Scientist: The target is an antibiotic biosynthesis monooxygenase from Alphaproteobacteria, and the chain we have may be only one domain of it. The binder is a minibinder of 75 residues. Here are both sequences.
Target: MKRRGRRRARPLGRNRGGTGMLYLVATLKTVTGERAAVVAAARPCIEATRQEPGCLRYDLFESVTDPDLLTFIEAWEDEAALARHGTMPHVLAWRAASAPHRTTTQLEIIFPDRVEVR
Starting binder: QVFELEGLGESLAAAESFDEVSRVIAEALLERYGDDPEAREIAEVLLERGYQSDPVLITPLDPDDPGRLSVRLAR

This is the structural model for those sequences.
């Protein structure tokens, strides 16, 4: 029990995306031996994205067991924020710079009904 | 092959979802380049899987004009 006193559960209003906020998980496979170059190309995009209105989380992770695997975990205030993000010059530049070093990308867009932070 | 689009600034700024951005770009491709089978292939990927999907690559043509984009298959 980390909290004391009364607290109300977060409102679970249904709008166009459940709670309104959403997560995006992007899984990228890199050309063998080129993961570090993809990470380096991503750094300016990560820095700029974290300044965007509506960006709640933007993190890049290297797999410890697959040397050719990267994962972005992102959280966005709403779908419009994610849509605006996708048109930003820093995002488009990142996709262009990384393209010769990537083999596949999978996107999972998650519309949660509820998120509990403990 | 690279397909150049222009005039998308208002449509992209008005987009409220990932799918809407994909639709704006796909429709622009088909309107300008609909006779080209590669442009049609790109549009199908955009409509089915979204504008951030491999192998579609979108690059700004002009950093000062967000409505000017190049679109191609990344190979």
């Amino acid at each position: 029990m980390k909290r004391r006193g009364r607290r109300r559960a977060r409102p679970l209003g249904r709008n166009r995306g459940g709670t309104g906020m959403l997560y995006l998980v992007a899984t990228l496979k890199t050309v063998t031996g080129e993961r570090a170059a993809v990470v380096a190309a991503a750094r300016p995009c990560i820095e700029a994205t974290r300044q965007e209105p509506g960006c709640l989380r933007y993190d890049l992770f290297e797999s410890v067991t697959d040397p050719d695997l990267l994962t972005f975990i992102e959280a966005w205030e709403d779908e419009a924020a994610l849509a605006r993000h996708g048109t930003m010059p820093h995002v488009l530049a990142w996709r262009a710079a990384s393209a010769p070093h990537r083999t596949t990308t999978q996107l999972e867009i998650i519309f949660p009904d509820r998120v509990e932070v403990r | 092959q690279v397909f150049e689009l222009e005039g998308l600034g208002e449509s992209l700024a008005a987009a409220e979802s990932f799918d809407e951005v994909s639709r704006v770009i796909a429709e622009a491709l088909l309107e300008r380049y609909g006779d080209d089978p590669e442009a049609r292939e790109i549009a199908e990927v955009l409509l089915e899987r979204g504008y951030q999907s491999d192998p579609v690559l979108i690059t700004p043509l002009d950093p000062d004009d967000p409505g000017r984009l190049s679109v191609r298959l990344a190979r």
What does the binding site look like?

Colleague: It is mostly helical. The target's E79, A80, L82, A83, R84, G86, T87, P89, L92, A93, R95, A96 and A99 form its main face, with L22, L107 and I109 on strands and R102 and F111 in loops. So it is largely small and greasy, with arginines and one acid, E79, around it. The starting binder meets it with a loop and helix around E16 to V21, and with a second stretch from Y51 to P60. Everything we say about binding here, structures and outcomes alike, comes from computed predictions; nothing is measured.

Scientist: Take the starting binder as the reference, then. The first candidate carries L69I. L69 sits on the binder's third strand, at the very edge of contact with the target's L92. Does the mutation undermine what the reference already does well?

Colleague: No, it is predicted to keep pace, so the reference stays as it is. I69 is just as marginal to L92, although the binder's F18 now also packs against the target's L82. Leucine and isoleucine are alike in size and greasiness, which probably explains the small effect.

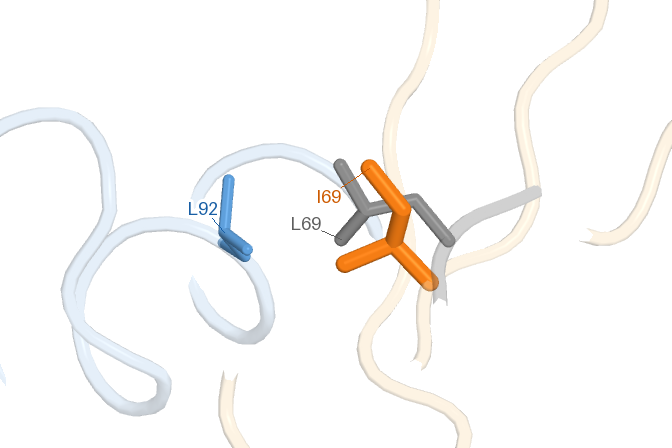
Close-up of L69I, with the old side chain in gray, the new one in orange and the target's L92 in blue. Here and below, any dashes link polar atoms that lie close in one sampled model; the text goes by what most predictions agree on, which may be fewer bonds.

Scientist: The next candidate combines I25Y, on the binder's second helix, with P66A, in a loop. Neither old residue has a steady target contact. How would you categorise the pair?

Colleague: Affinity-enhancing, by prediction, and both mutations go into the reference. Y25 just reaches the target's T87, and A66 packs against P89. Elsewhere, A15's backbone gains a hydrogen bond to R84, and F18 packs on E79 and L82. There are losses too: D54 gives up its salt bridge with R102 and its hydrogen bond to T105, and V56's backbone lets go of R95. Perhaps the added greasy contact outweighs those, but the two mutations can't be credited separately.

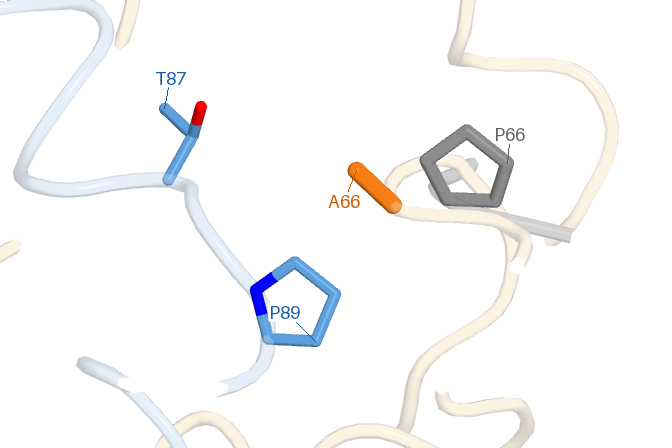
Close-up of P66A, with the target's T87 and P89 drawn.

Scientist: On that new reference, a candidate pairs A15L with L57V. A15 is the loop residue whose backbone bonds to the target's R84; L57, on the second strand, has no steady contact. Does the pair make the association less stable?

Colleague: Yes, the association is predicted to become less stable, and neither mutation is kept. The binder's placement is now too uncertain for contacts to be read at either position. Leucine is much bulkier than alanine, so crowding at 15 is possible, but L57V came along with it and the blame can't be divided.

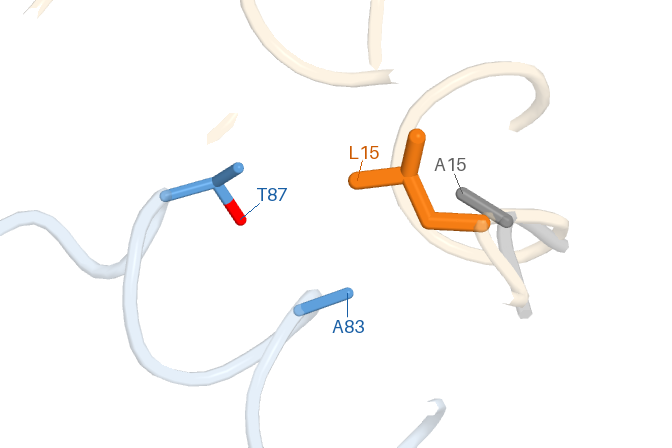
Close-up of A15L, with the target's A83 and T87 drawn.

Scientist: Now L12V with Q52A. In the reference, L12 on the first helix packs against the target's T87, and Q52 in a loop packs against L107. What is the expected outcome?

Colleague: Probably diminished binding, so the reference is unchanged. Again the model gives no trustworthy placement, and no new contacts can be listed. Both replacements are smaller than what they replace, so lost packing is a fair guess. Which of the two matters can't be told from this candidate.

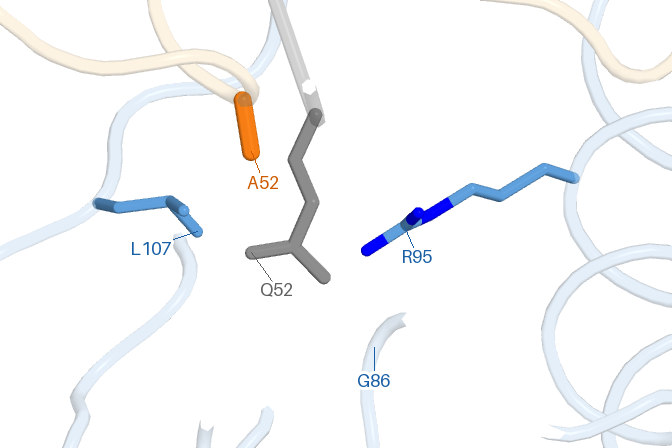
Close-up of Q52A, with the target's G86, R95 and L107 drawn.

Scientist: Next is I58K alone. I58 is on the second strand and packs against the target's L92. Which way does the affinity move?

Colleague: Downward, according to the prediction, and I58 stays. The whole binder shifts on the target, and K58 ends up only grazing R95. The likely reason is that a charged lysine is a poor substitute for a greasy side chain against leucine.

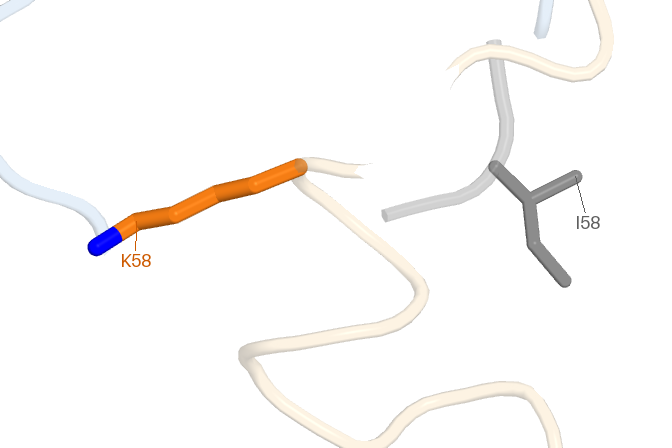
Close-up of I58K, with the old binder laid onto the new pose and no target residue close enough to be drawn.

Scientist: Then Y51P, in the loop before the second strand. Y51's side chain hydrogen-bonds to the backbone of the target's A83 and packs on G86. Is the variant an improvement over the reference?

Colleague: No, it is a predicted step backward, and Y51 is retained. The model can't settle on a placement, so P51 has no contacts worth describing. Proline has neither the aromatic ring nor the hydroxyl of tyrosine, which probably costs both of the old interactions.

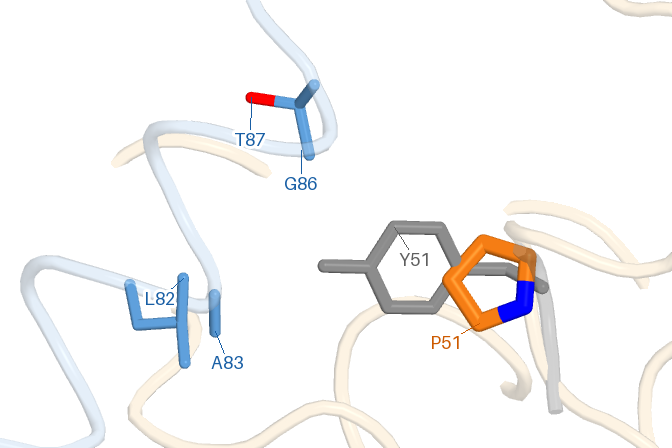
Close-up of Y51P, with the target's L82, A83, G86 and T87 drawn.

Scientist: F18 looks busy in the reference. It is on the second helix, packs against the target's E79, L82, A83 and I109, and its backbone bonds to E79. Does F18E undermine what is already working?

Colleague: Yes, it is predicted to undermine it, so F18 stays. No confident placement comes out for E18. Glutamate swaps a large greasy ring for a negative charge, in a spot lined by greasy residues and by the target's own acid, E79. That is the probable trouble.

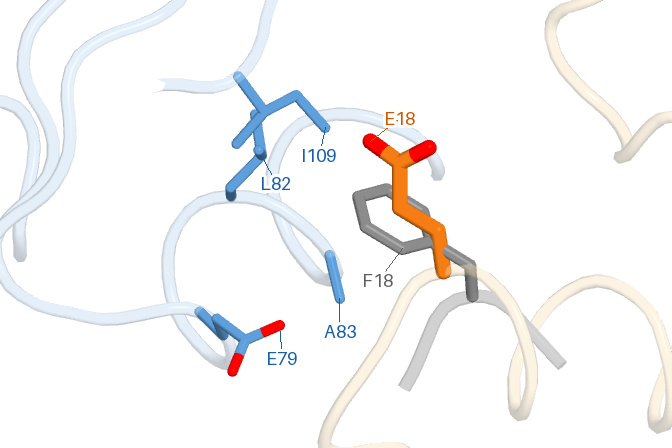
Close-up of F18E, with the target's E79, L82, A83 and I109 drawn.

Scientist: F18Y keeps the ring and adds only a hydroxyl, with the same old contacts at stake. How do you categorise that one?

Colleague: Affinity-reducing, again as a prediction, and the reference does not change. Y18 packs on the target's L107 and I109 instead. Around it, D54 regains its salt bridge with R102, V56's backbone bonds to R95 again, and L57 packs on R95. But A15's backbone loses R84, Y51 loses its bond to A83, and P60 loses P89. The added polarity may be what this greasy spot tolerates poorly.

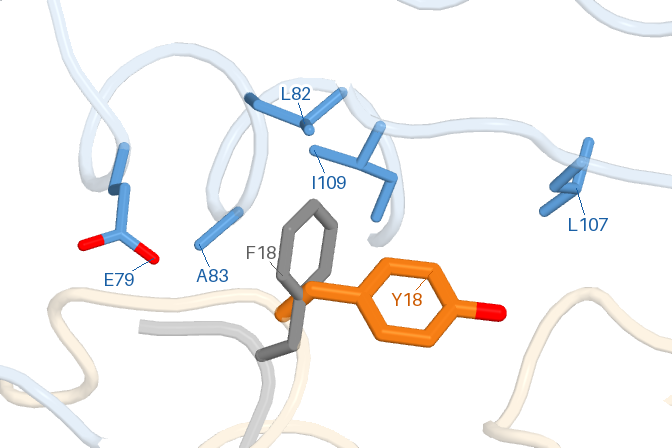
Close-up of F18Y, with the target's E79, L82, A83, L107 and I109 drawn.

Scientist: Here is L12V again, this time without a partner. L12 still packs on the target's T87. Does it make the association less stable?

Colleague: Yes, less stable by prediction, and L12 is kept. The placement is uncertain once more. This does settle something about the earlier pair: L12V is harmful by itself in this reference, while Q52A remains untested alone. Valine is shorter than leucine, so it probably fills the space by T87 less well.

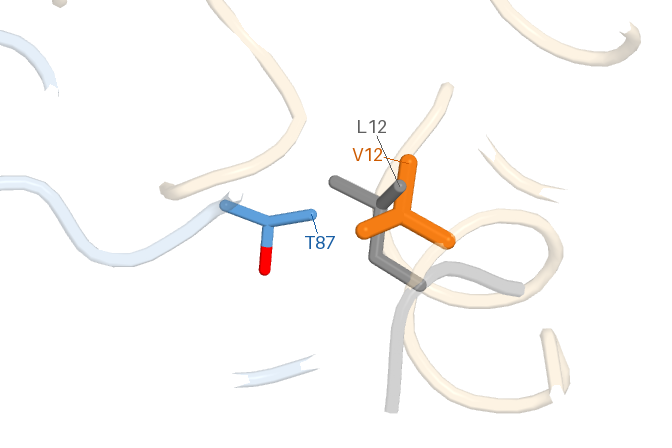
Close-up of L12V, with the target's T87 drawn.

Scientist: L69I also returns, now joined by V71I on the same strand. In the current reference neither L69 nor V71 has a steady target contact. What is the expected binding outcome?

Colleague: Probably much improved binding, and both mutations join the reference. Yet I69 only grazes the target's L92, and I71 touches nothing steadily. The contacts don't explain a gain of that size. L69I alone made no real difference in the starting binder, which draws attention to V71I, but the background has changed since, so the credit stays shared.

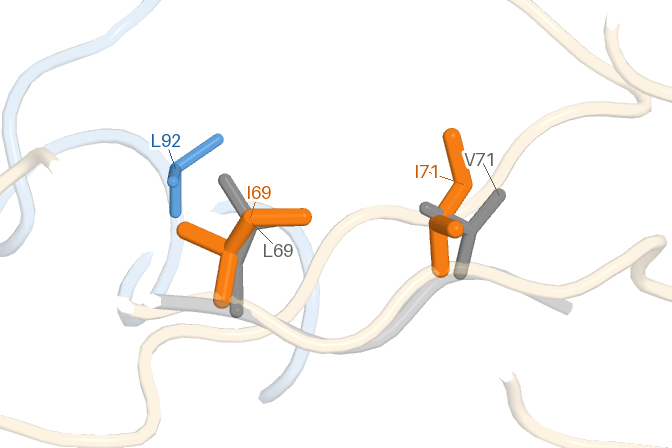
Close-up of L69I and V71I, with the target's L92 drawn.

Scientist: With those in place, consider P63I. P63 is a loop residue at the fringe of the target's P89. Which direction does the affinity take?

Colleague: Downward, and by a large step in the prediction, so P63 remains. I63 has the same marginal contact with P89 as the proline had. Nothing in the contacts accounts for the drop, and I would leave it unexplained.

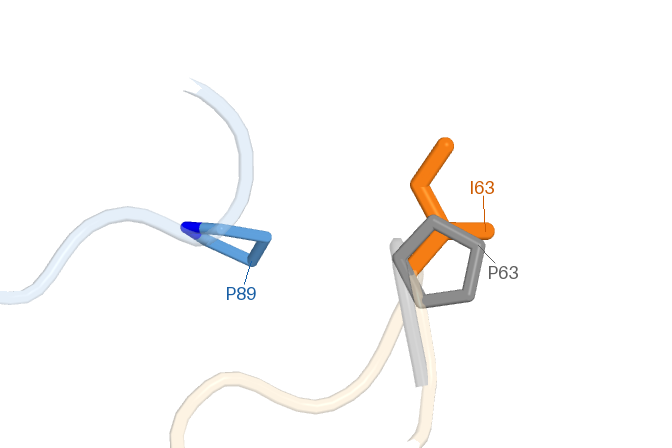
Close-up of P63I, with the target's P89 drawn.

Scientist: A double candidate next, L12Q with Q52E. L12 packs on the target's T87, and Q52's backbone bonds to R95. Is it an improvement over the reference?

Colleague: No, it is a large predicted step backward, and neither mutation is adopted. Q12 still packs on T87, and E52 packs on R95. L57 gains A99 and T59 gains A96, but F18 loses both its bond to E79 and its packing there, and Y51 loses its bond to A83. A polar glutamine may suit position 12 poorly, though the shares can't be separated. Opposite charges at E52 and R95 evidently don't rescue the pair.

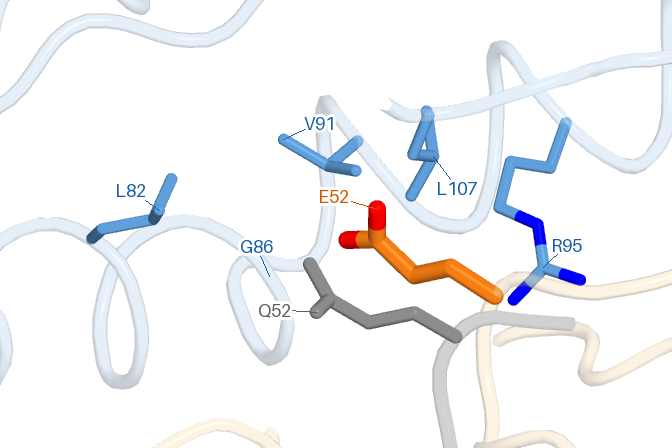
Close-up of Q52E, with the target's L82, G86, V91, R95 and L107 drawn.

Scientist: Back to position 51 with Y51D. Y51 now has three interactions: its side chain bonds to the backbone of the target's A83, it packs on G86, and its own backbone bonds to R95. Does the mutation undermine the reference?

Colleague: Yes, severely, by prediction, and Y51 stays. D51 only grazes G86, and both hydrogen bonds are gone, although Q52 now packs on R95. Aspartate is small and has no aromatic ring, so it probably can't cover the surface that tyrosine does.

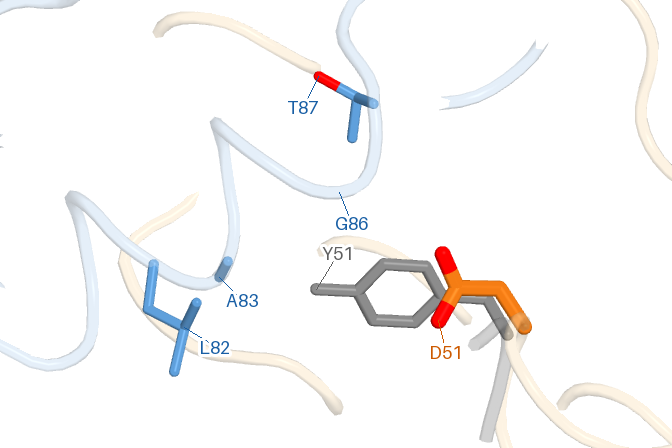
Close-up of Y51D, with the target's L82, A83, G86 and T87 drawn.

Scientist: E16I comes with D65A. E16 is in the loop before the second helix and packs on the target's A80; D65 is a loop residue at the edge of P89. How does that pair rate?

Colleague: Strongly affinity-reducing, as predicted, so both acids stay. I16 still packs on A80, and A65 is as marginal as D65 was. The visible losses are elsewhere: Y51's backbone bond to R95 and A66's packing on P89. The direct contacts don't say why, and the two mutations can't be told apart.

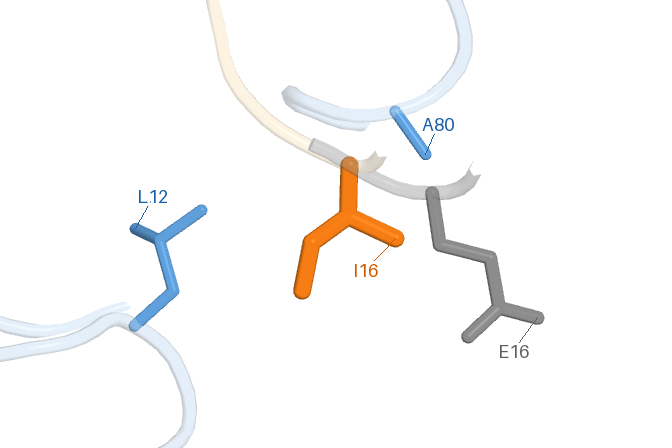
Close-up of E16I, with the target's L12 and A80 drawn.

Scientist: Now F18H with T59A. F18 has its usual contacts with the target's E79, L82, A83 and I109, and T59 on the second strand grazes A96. Is the association less stable?

Colleague: Yes, it is expected to be less stable, and the reference holds. H18 only grazes A83, while A59 lies at the edge of L92 and A96. Q52 picks up R95 and L57 picks up A96, but Y51 loses its bonds to A83 and R95. Histidine is smaller and more polar than phenylalanine, a likely handicap here, though T59A may contribute.

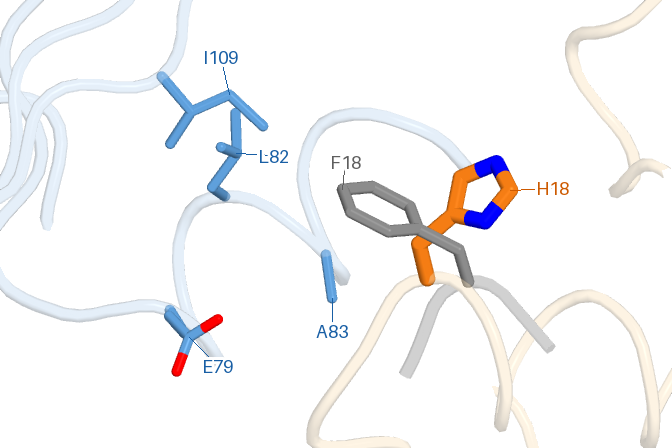
Close-up of F18H, with the target's E79, L82, A83 and I109 drawn.

Scientist: E16V with T59M touches two familiar positions. E16 packs on the target's A80 and T59 grazes A96. What is the expected outcome?

Colleague: Probably much diminished binding, so neither is carried forward. V16 still packs on A80, and M59 packs properly on A96. Even so, F18's backbone loses E79 and Y51's backbone loses R95. Extra greasy contact at 59 evidently doesn't compensate, and which mutation does the harm is unclear.

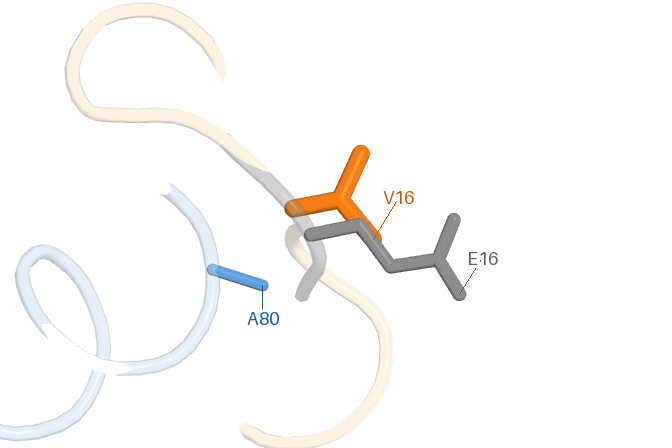
Close-up of E16V, with the target's A80 drawn.

Scientist: S17T is a smaller change. S17 sits in the loop next to F18 and only grazes the target's E79 and A83. Which way does the affinity go?

Colleague: Upward, in a plain predicted gain, and T17 enters the reference. T17 packs on E79, and L57 now packs on R95. Threonine keeps serine's hydroxyl and adds a methyl group, so a little more surface against E79 is the likely benefit.

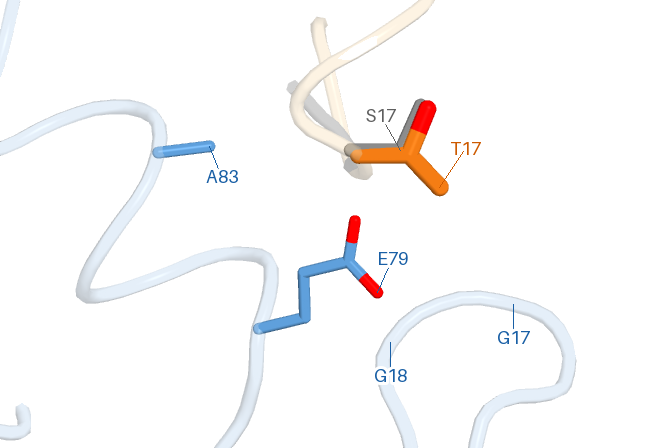
Close-up of S17T, with the target's G17, G18, E79 and A83 drawn.

Scientist: And L57Y, with L57 now packing on the target's R95. Is that variant an improvement?

Colleague: No, it is a large step backward by prediction, and L57 stays. Y57 packs on A99 instead of R95, and A15's backbone loses its bond to R84. Tyrosine is bulkier than leucine and may fit this part of the strand badly.

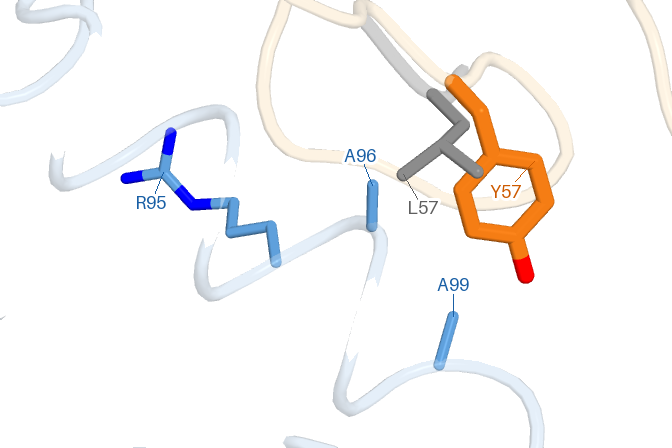
Close-up of L57Y, with the target's R95, A96 and A99 drawn.

Scientist: So which design is the best overall?

Colleague: The one that S17T produced. It carries S17T, I25Y, P66A, L69I and V71I, and is predicted to bind far better than the starting binder, with a confidently modelled interface.
Final binder: QVFELEGLGESLAAAETFDEVSRVYAEALLERYGDDPEAREIAEVLLERGYQSDPVLITPLDPDDAGRISIRLAR

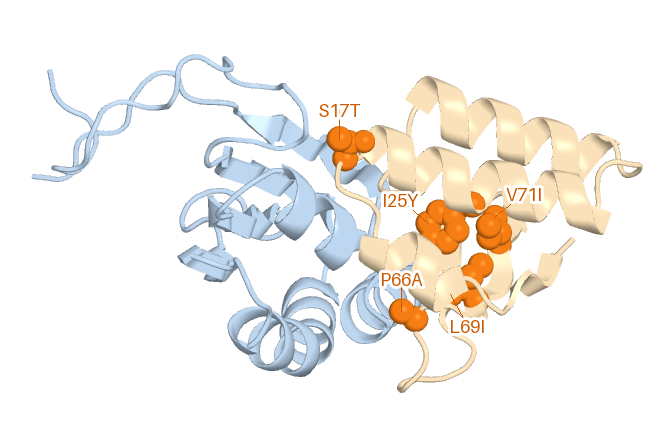
The whole final complex, with the target in pale blue, the binder in pale orange and the side chains that differ from the start as orange spheres.

Scientist: What does this target want from a binder, then?

Colleague: The predictions favor a large, purely greasy aromatic at 18, against the target's E79, L82, A83 and I109. Glutamate and tyrosine each lose there alone, and histidine loses in company. Position 12 favors leucine beside T87: valine fails alone, and glutamine fails in a pair. Position 51 favors tyrosine, whose ring packs on A83 and G86 while its side chain bonds to A83's backbone; proline and aspartate both lose.

On the second strand, I58 and P60 give L92 greasy cover, and a lysine at 58 is to be avoided. L57 is best left as leucine: tyrosine fails alone, valine only in a pair. The binder's backbone matters too, with A15 bonding to R84, E16 to A80, F18 to E79, and Y51 and V56 to R95.

In the 15 to 17 loop, threonine at 17 is favored. Keeping A15 and E16 is prudent, though their replacements were only tried in pairs. P63 should also stay, for reasons the contacts don't show. Y25 and A66 add contact with T87 and P89, but their gain is shared, as is that of I69 and I71, which barely meet the target. The broad caution is against putting charge or extra polarity where the binder covers the greasy face, and against assuming that one new contact makes up for a disturbed neighbor.